# Minibinder variants against a Bacteroidota acetyltransferase

The target was an acetyltransferase from Bacteroidota, possibly a single domain of the full protein.

Target sequence: MVTPFSIQIQLENSQVRLIPVQQDDFERLYAVAKDPRVWEQHPNKNRFERSVFENFFEGALLSKGAYLIQDKHSNEILGSTRFYNYNADEKAIFIGYTFYGTKTWGQGINPQVKKMMLDYVFDHVDIVYFHVGNTNERSKKAMEKLGAKKVRLEEVAYHGEPNRINVLYAIRKEAYRDR

Starting minibinder, 67 residues: MKALVRLLSNTKAELDFVDPEDEENPVEVLRVPVDPDDTREQLAAHIERLGRKNFPDFTSHEFVPPR

Co-folded model of the target and the binder:
């Protein structure tokens, strides 16, 4: 994937840091990912298994847009997120592949991460897309609260995993900035 | 429901799931990848599998012309 702007730039706010994923980050990230509770609402619930997570991590490296999410105070790894699938014709990019360790639950981390990513990327794109599993009602509600609008369903391939039906959500630059 | 199947390109199709009595107002829209080497029959079989697995009211499909 080639973008006319950087998706390898460190982003941060007062509480968290988004750091581009590197090859030697596997074990730090897997320490979070190995808990099966992390994956209960995700397309593949088996990503806690080391061999499955190795495949997931390979996809993160190949995307060139994956981030570690790090607590600025403790330096602990909280999870991961990703920019992917830039489309030059639409000036659009996806955010997804997001997961958090259970210690982050209820701490308001995901809204901060989304805000940092959206604030940055809307300087460079007009649309941000999200794929949400068609049966994932919790994430569908989260997309609506974020102000994203359903576009359609799509059959989607995940790196090294079976195709799944997702809902495509979109946030447009103008709608985001006019809130 | 019936799926109206529209080829958008040689790699992409769009399915409008409709009530047969109201084909102009889709209940759901699904976009699927298409292998350009697949026959029409292979694409149809994939659509039937997807429809039956994912949409309990699914009954049939019909190929329609591009818009």
């Amino acid at each position: 994937m080639v973008t006319p702007f950087s998706i390898q730039i460190q982003l941060e706010n007062s509480q968290v840091r988004l750091i581009p994923v590197q090859q030697d980050d596997f074990e730090r990230l897997y320490a979070v990912a190995k808990d099966p509770r992390v994956w209960e609402q995700h397309p593949n619930k088996n990503r806690f298994e080391r061999s499955v997570f190795e495949n997931f991590f390979e996809g993160a490296l190949l995307s060139k847009g994956a981030y570690l999410i790090q607590d600025k105070h403790s330096n602990e790894i909280l999870g991961s997120t990703r920019f992917y699938n830039y489309n030059a014709d639409e000036k659009a990019i996806f955010i997804g592949y997001t997961f958090y360790g259970t210690k982050t639950w209820g701490q308001g981390i995901n809204p901060q991460v989304k805000k940092m990513m959206l604030d940055y990327v809307f300087d460079h794109v007009d649309i941000v897309y999200f794929h949400v599993g068609n049966t994932n009602e919790r994430s569908k509600k989260a997309m609506e609260k974020l102000g994203a609008k359903k576009v359609r369903l799509e059959e989607v391939a995940y790196h090294g995993e079976p195709n799944r039906i997702n809902v495509l959500y979109a946030i447009r630059k103008e709608a985001y900035r006019d809130r | 429901m019936k799926a109206l199947v529209r080829l958008l390109s040689n790699t992409k199709a769009e399915l409008d799931f409709v009530d047969p009595e109201d084909e102009e107002n889709p209940v759901e829209v699904l976009r699927v990848p298409v292998d350009p080497d697949d026959t029409r029959e292979q694409l149809a079989a994939h659509i039937e599998r997807l429809g039956r697995k994912n949409f309990p009211d699914f009954t049939s499909h019909e190929f329609v012309p591009p818009r």

The site comprised target strand residues K150, R152 to V156 and I165, with N134, A157 and N163 in loops. Below, residues numbered above 67 belong to the target and all others to the binder. Structures and outcomes alike were predictions, unsupported by any measured affinity. Each mutant was made from, and compared with, the working design, meaning the best one so far.

## Strand 3 and the adjoining helix

The first mutation was R to W at position 31, in binder strand 3. R31 had no assignable contacts, because the starting design could not be placed reliably on the target. The mutant was a better predicted binder and became the working design. W31 lay against target R152, and its backbone formed hydrogen bonds with those of L153 and E155. An aromatic ring can stack with arginine, whereas the original positive charge may have repelled it.

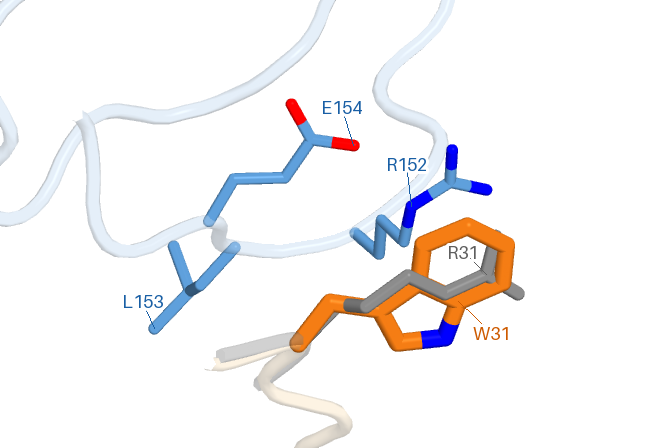
R to W at position 31, with the old side chain in gray, the new one in orange and target R152, L153 and E154 in blue. These views use one predicted model apiece and draw its polar contacts as dashes; some don't hold up in repeat predictions, and the text doesn't count them.

E to S at position 28 replaced a strand 3 glutamate that formed a salt bridge with target K150 and touched L153. The result was a far poorer predicted binder, with no dependable placement. Serine is short and uncharged, so loss of the salt bridge was a likely cause.

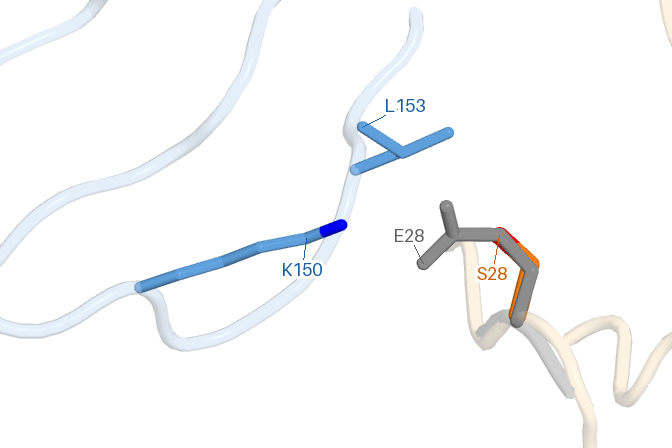
E to S at position 28, overlaid on the working design's pose beside target K150 and L153.

In helix 1, N to L at position 54 changed a residue that rested against target I165. This gave a better predicted binder and was carried forward. L54 reached both L153 and I165, although binder L30 and L50 lost their packing against I165, as did F55 against L153. Leucine probably suited this nonpolar patch better than a polar amide did.

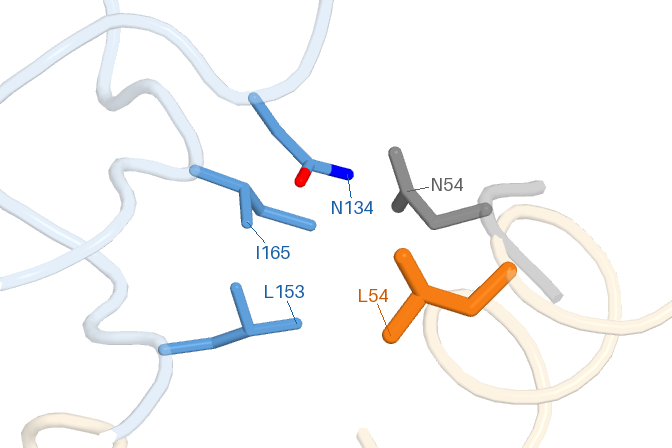
N to L at position 54, with target N134, L153 and I165.

W to E at position 31 exchanged the ring lying on target R152 for an acid. The mutant was a much poorer predicted binder, and its position on the target was uncertain. A charge complementary to R152 apparently could not replace the ring's broad surface.

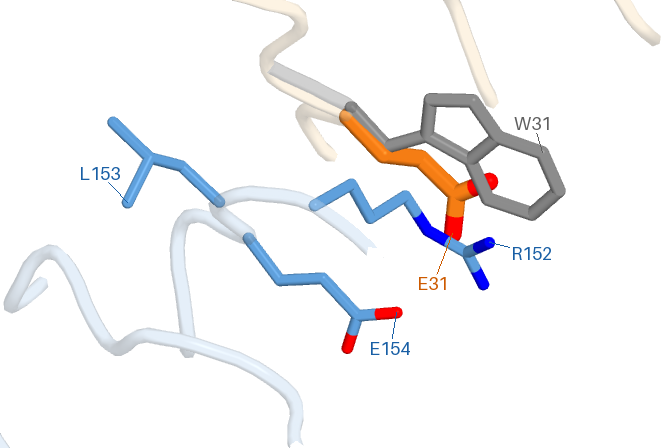
W to E at position 31, with target R152, L153 and E154.

E to Q at position 28 turned the acid that paired with target K150 and touched L153 into an amide. A far poorer predicted binder resulted, lacking a reliable binding mode. Because glutamine is nearly the same size as glutamate, the missing charge was the probable reason.

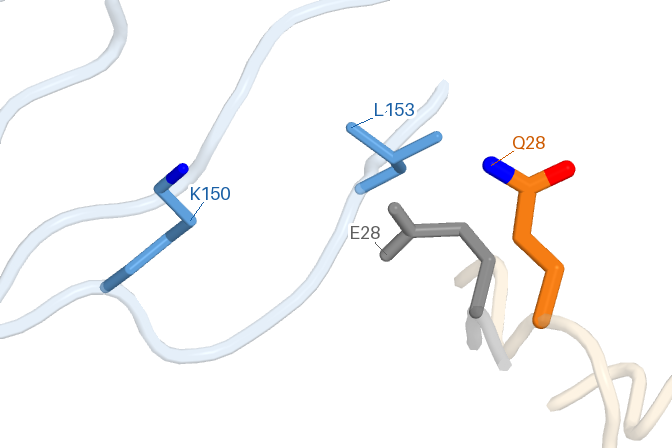
E to Q at position 28, with target K150 and L153.

E to F at position 28 offered the same two target residues an aromatic ring. This too was a far poorer predicted binder, and no trustworthy complex emerged. Any nonpolar contact with L153 presumably could not make up for the salt bridge to K150.

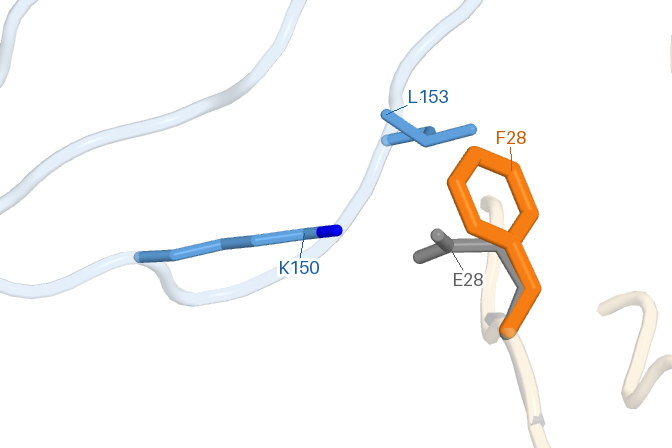
E to F at position 28, overlaid on the working design's pose beside target K150 and L153.

A double mutant combined E to D at position 28 with L to D at position 54. E28 had engaged target K150 and L153, while L54 had covered L153 and I165. Together the mutations made a much poorer predicted binder with no settled orientation. Either the shorter acid or a charge on the nonpolar patch could have been responsible.

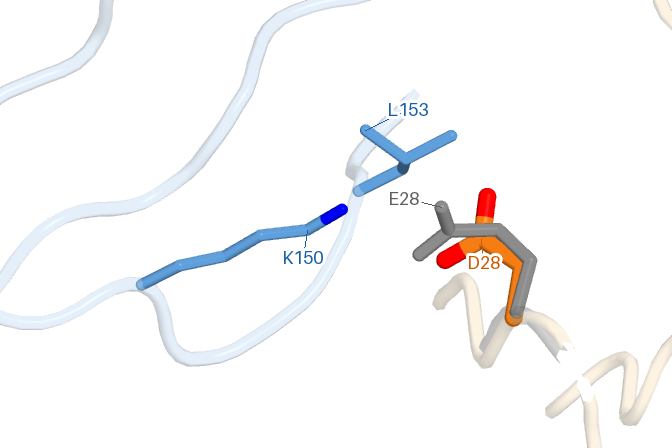
E to D at position 28 in the double mutant, with target K150 and L153.

L to F at position 30 enlarged a strand 3 side chain that sat against target L153 and E154. The mutant proved a far poorer predicted binder and could not be positioned with confidence. The rigid ring may have been too bulky to let the strands pair.

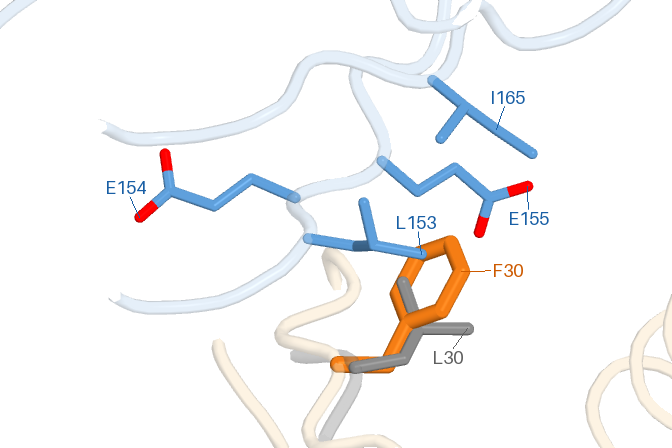
L to F at position 30, with target L153, E154, E155 and I165.

E to D at position 28 was then made alone, shortening the acid that met target K150 and L153. It was a comparable predicted binder, so the working design retained E28. D28 preserved both contacts, though binder L54 no longer reached L153. Charge therefore seemed to matter more than length here, which implicated D54 in the preceding double mutant's decline.

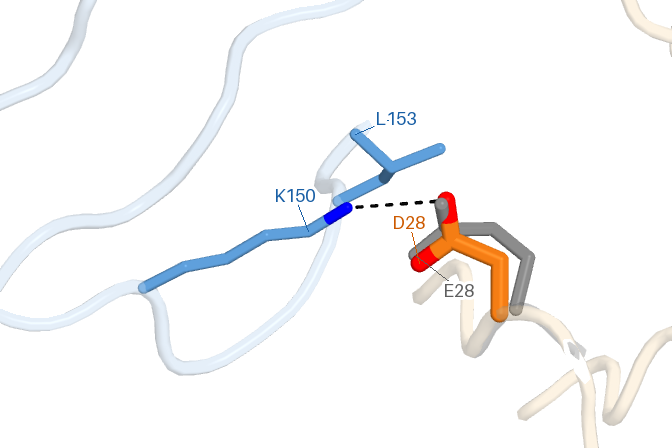
E to D at position 28, with target K150 and L153.

## The region of target E155 and the helix face

P to I at position 33, in strand 3, was paired with H to K at position 46, in helix 1. P33 had rested on target E155, and H46 had hydrogen-bonded to it. The pair yielded a better predicted binder, and both mutations were kept. I33 made a backbone hydrogen bond to E155 and touched E155 and A157, while K46 formed a salt bridge with E155. Contact with target I165 passed from binder L54 to L30. The backbone NH that proline lacks and the new positive charge were both plausible contributors, but neither mutation was tested alone.

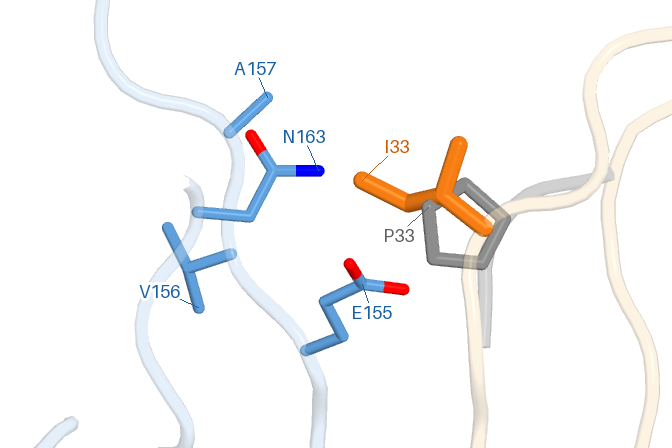
P to I at position 33, with target E155, V156, A157 and N163.

K to Q at position 53 neutralized a helix 1 residue with no persistent target contact. The mutant was about as good a predicted binder and was not adopted. Q53 did not engage the target either, which probably explained the lack of effect.

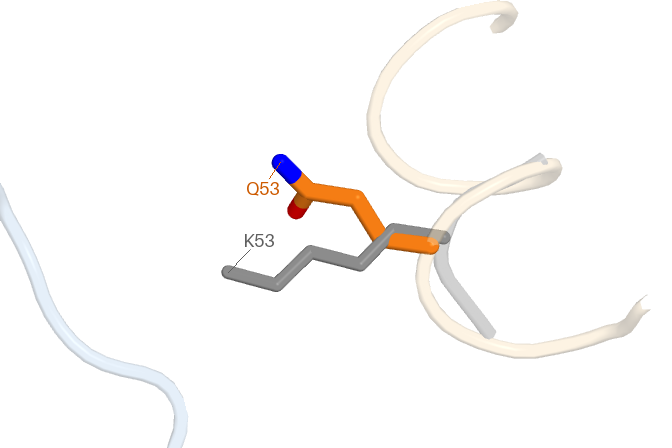
K to Q at position 53, with no target residue near enough to be drawn.

L to I at position 50 altered a helix 1 residue that only grazed target I165. The outcome was a similar predicted binder, and L50 stayed. I50 made the same glancing contact, while binder L54 lost touch with L153. So marginal a position seemed to accept either shape.

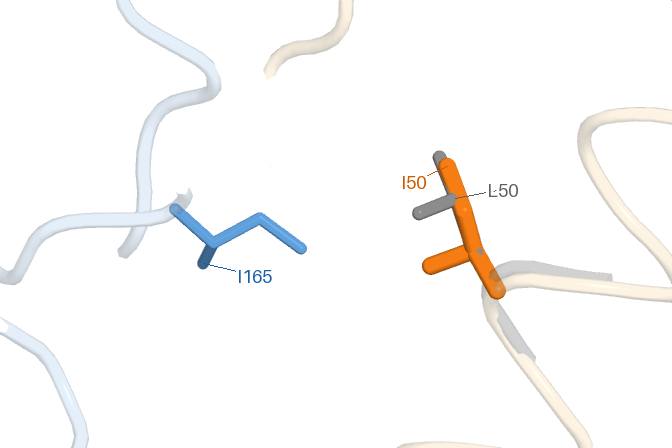
L to I at position 50, with target I165.

## Strand 3 side chains and outlying loops

L to E at position 30 put an acid where leucine now contacted target L153, E154 and I165. This produced a far poorer predicted binder whose placement was unresolved. The charge was probably unwelcome both between two nonpolar side chains and beside E154.

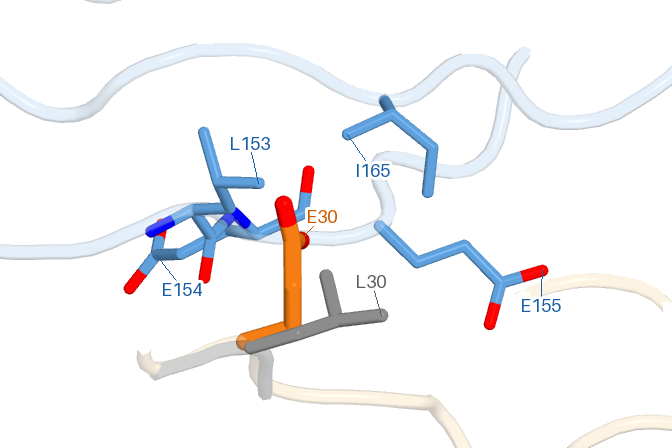
L to E at position 30, overlaid on the working design's pose beside target L153, E154, E155 and I165.

W to D at position 31 replaced the residue that covered target R152 and paired with the backbone of L153 and E155. The mutant was a much poorer predicted binder. D31 kept the backbone bonds and formed a salt bridge with R152, but also lay against the like-charged E154. Repulsion may have compounded the loss of the ring.

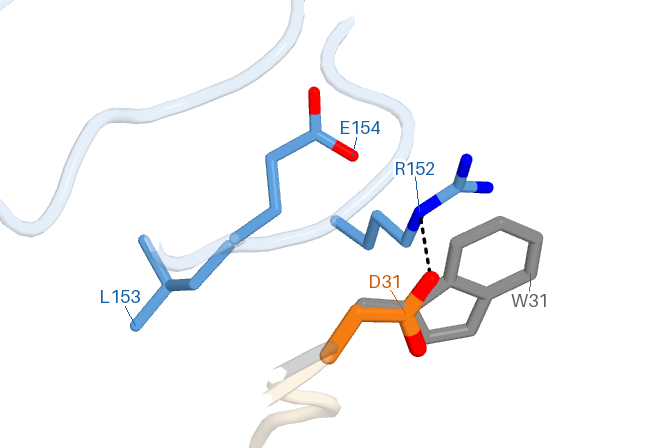
W to D at position 31, with target R152, L153 and E154.

N to D at position 10 and D to N at position 37 changed two binder loop residues, neither in steady contact with the target. The mutant was an essentially equivalent predicted binder, and neither mutation was retained. The new residues also lacked stable contacts, consistent with their lying outside the interface.

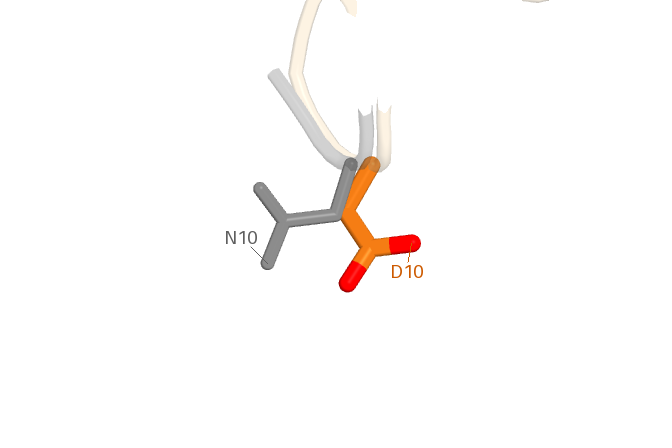
N to D at position 10, with no target residue near enough to be drawn.

I to G at position 33 removed the side chain that touched target E155 and A157. A poorer predicted binder resulted. G33 kept the backbone hydrogen bond to E155 but lost the packing, and binder V32 came into contact with E155. Isoleucine thus appeared to offer more than a free NH, perhaps through its packing or its preference for strands.

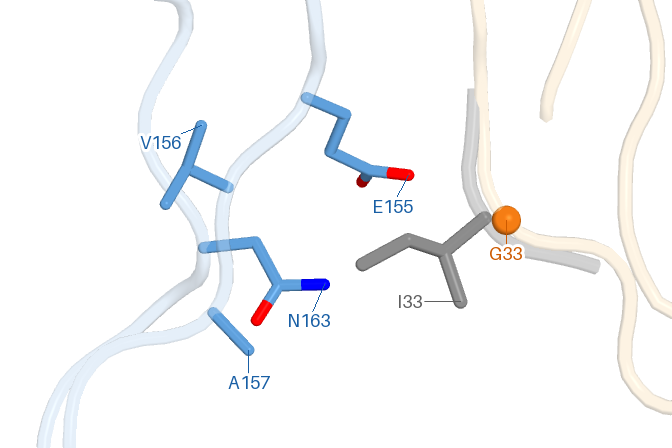
I to G at position 33, with target E155, V156, A157 and N163.

W to N at position 31 was combined with K to N at position 46, replacing the ring on target R152 and the salt bridge to E155. This was a far poorer predicted binder. N31 still touched R152 and kept the backbone pairing, N46 had no lasting target contact, and binder L54 regained I165. The smaller surface at position 31, the lost charge at position 46, or both could have accounted for the decline.

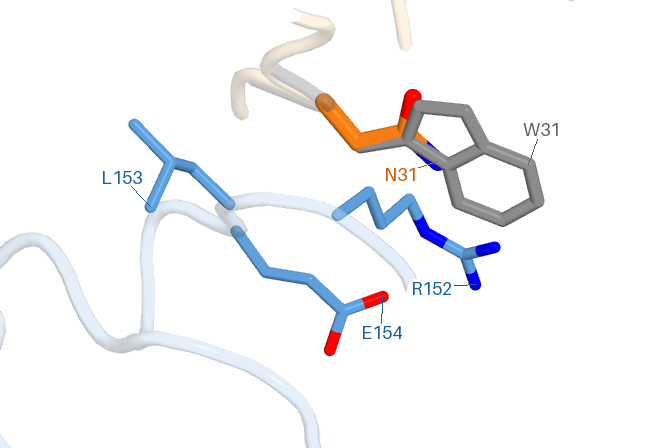
W to N at position 31, with target R152, L153 and E154.

## The interface as a whole

The best design carried R to W at position 31, P to I at position 33, H to K at position 46 and N to L at position 54. It was a far better predicted binder than the starting design, with a confidently modelled interface.

Final sequence: MKALVRLLSNTKAELDFVDPEDEENPVEVLWVIVDPDDTREQLAAKIERLGRKLFPDFTSHEFVPPR

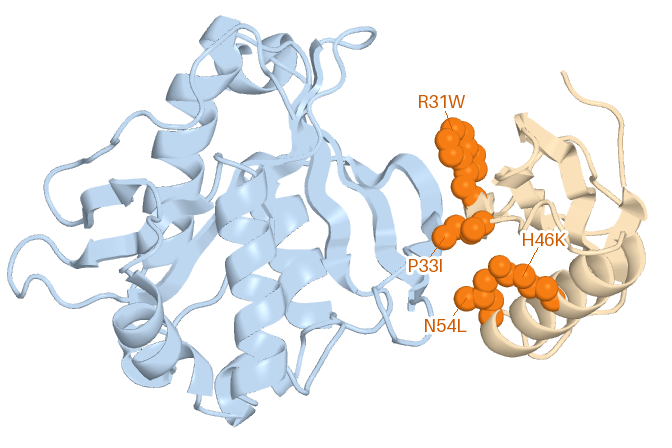
The final complex, with the target in pale blue, the binder in pale orange and side chains that differ from the start as orange spheres.

The predictions favored a binder strand that paired with the target's backbone at L153 and E155, here through V29 and W31, with a further backbone hydrogen bond from I33. Along that strand they favored an acid, E or D, at position 28 for target K150, and leucine at position 30 against L153, E154 and I165. Tryptophan was preferred at position 31 over R152, and isoleucine at position 33 beside E155 and A157. From the helix, leucine at position 54 suited the nonpolar patch around L153, and lysine at position 46 complemented E155, although its separate contribution was not established.

Conservative or polar exchanges at binder positions 10, 37, 50 and 53 mattered little. The choices to avoid, according to the predictions, were a neutral residue at position 28, a ring or acid at position 30, a charged residue at position 31, glycine at position 33 and probably an acid at position 54.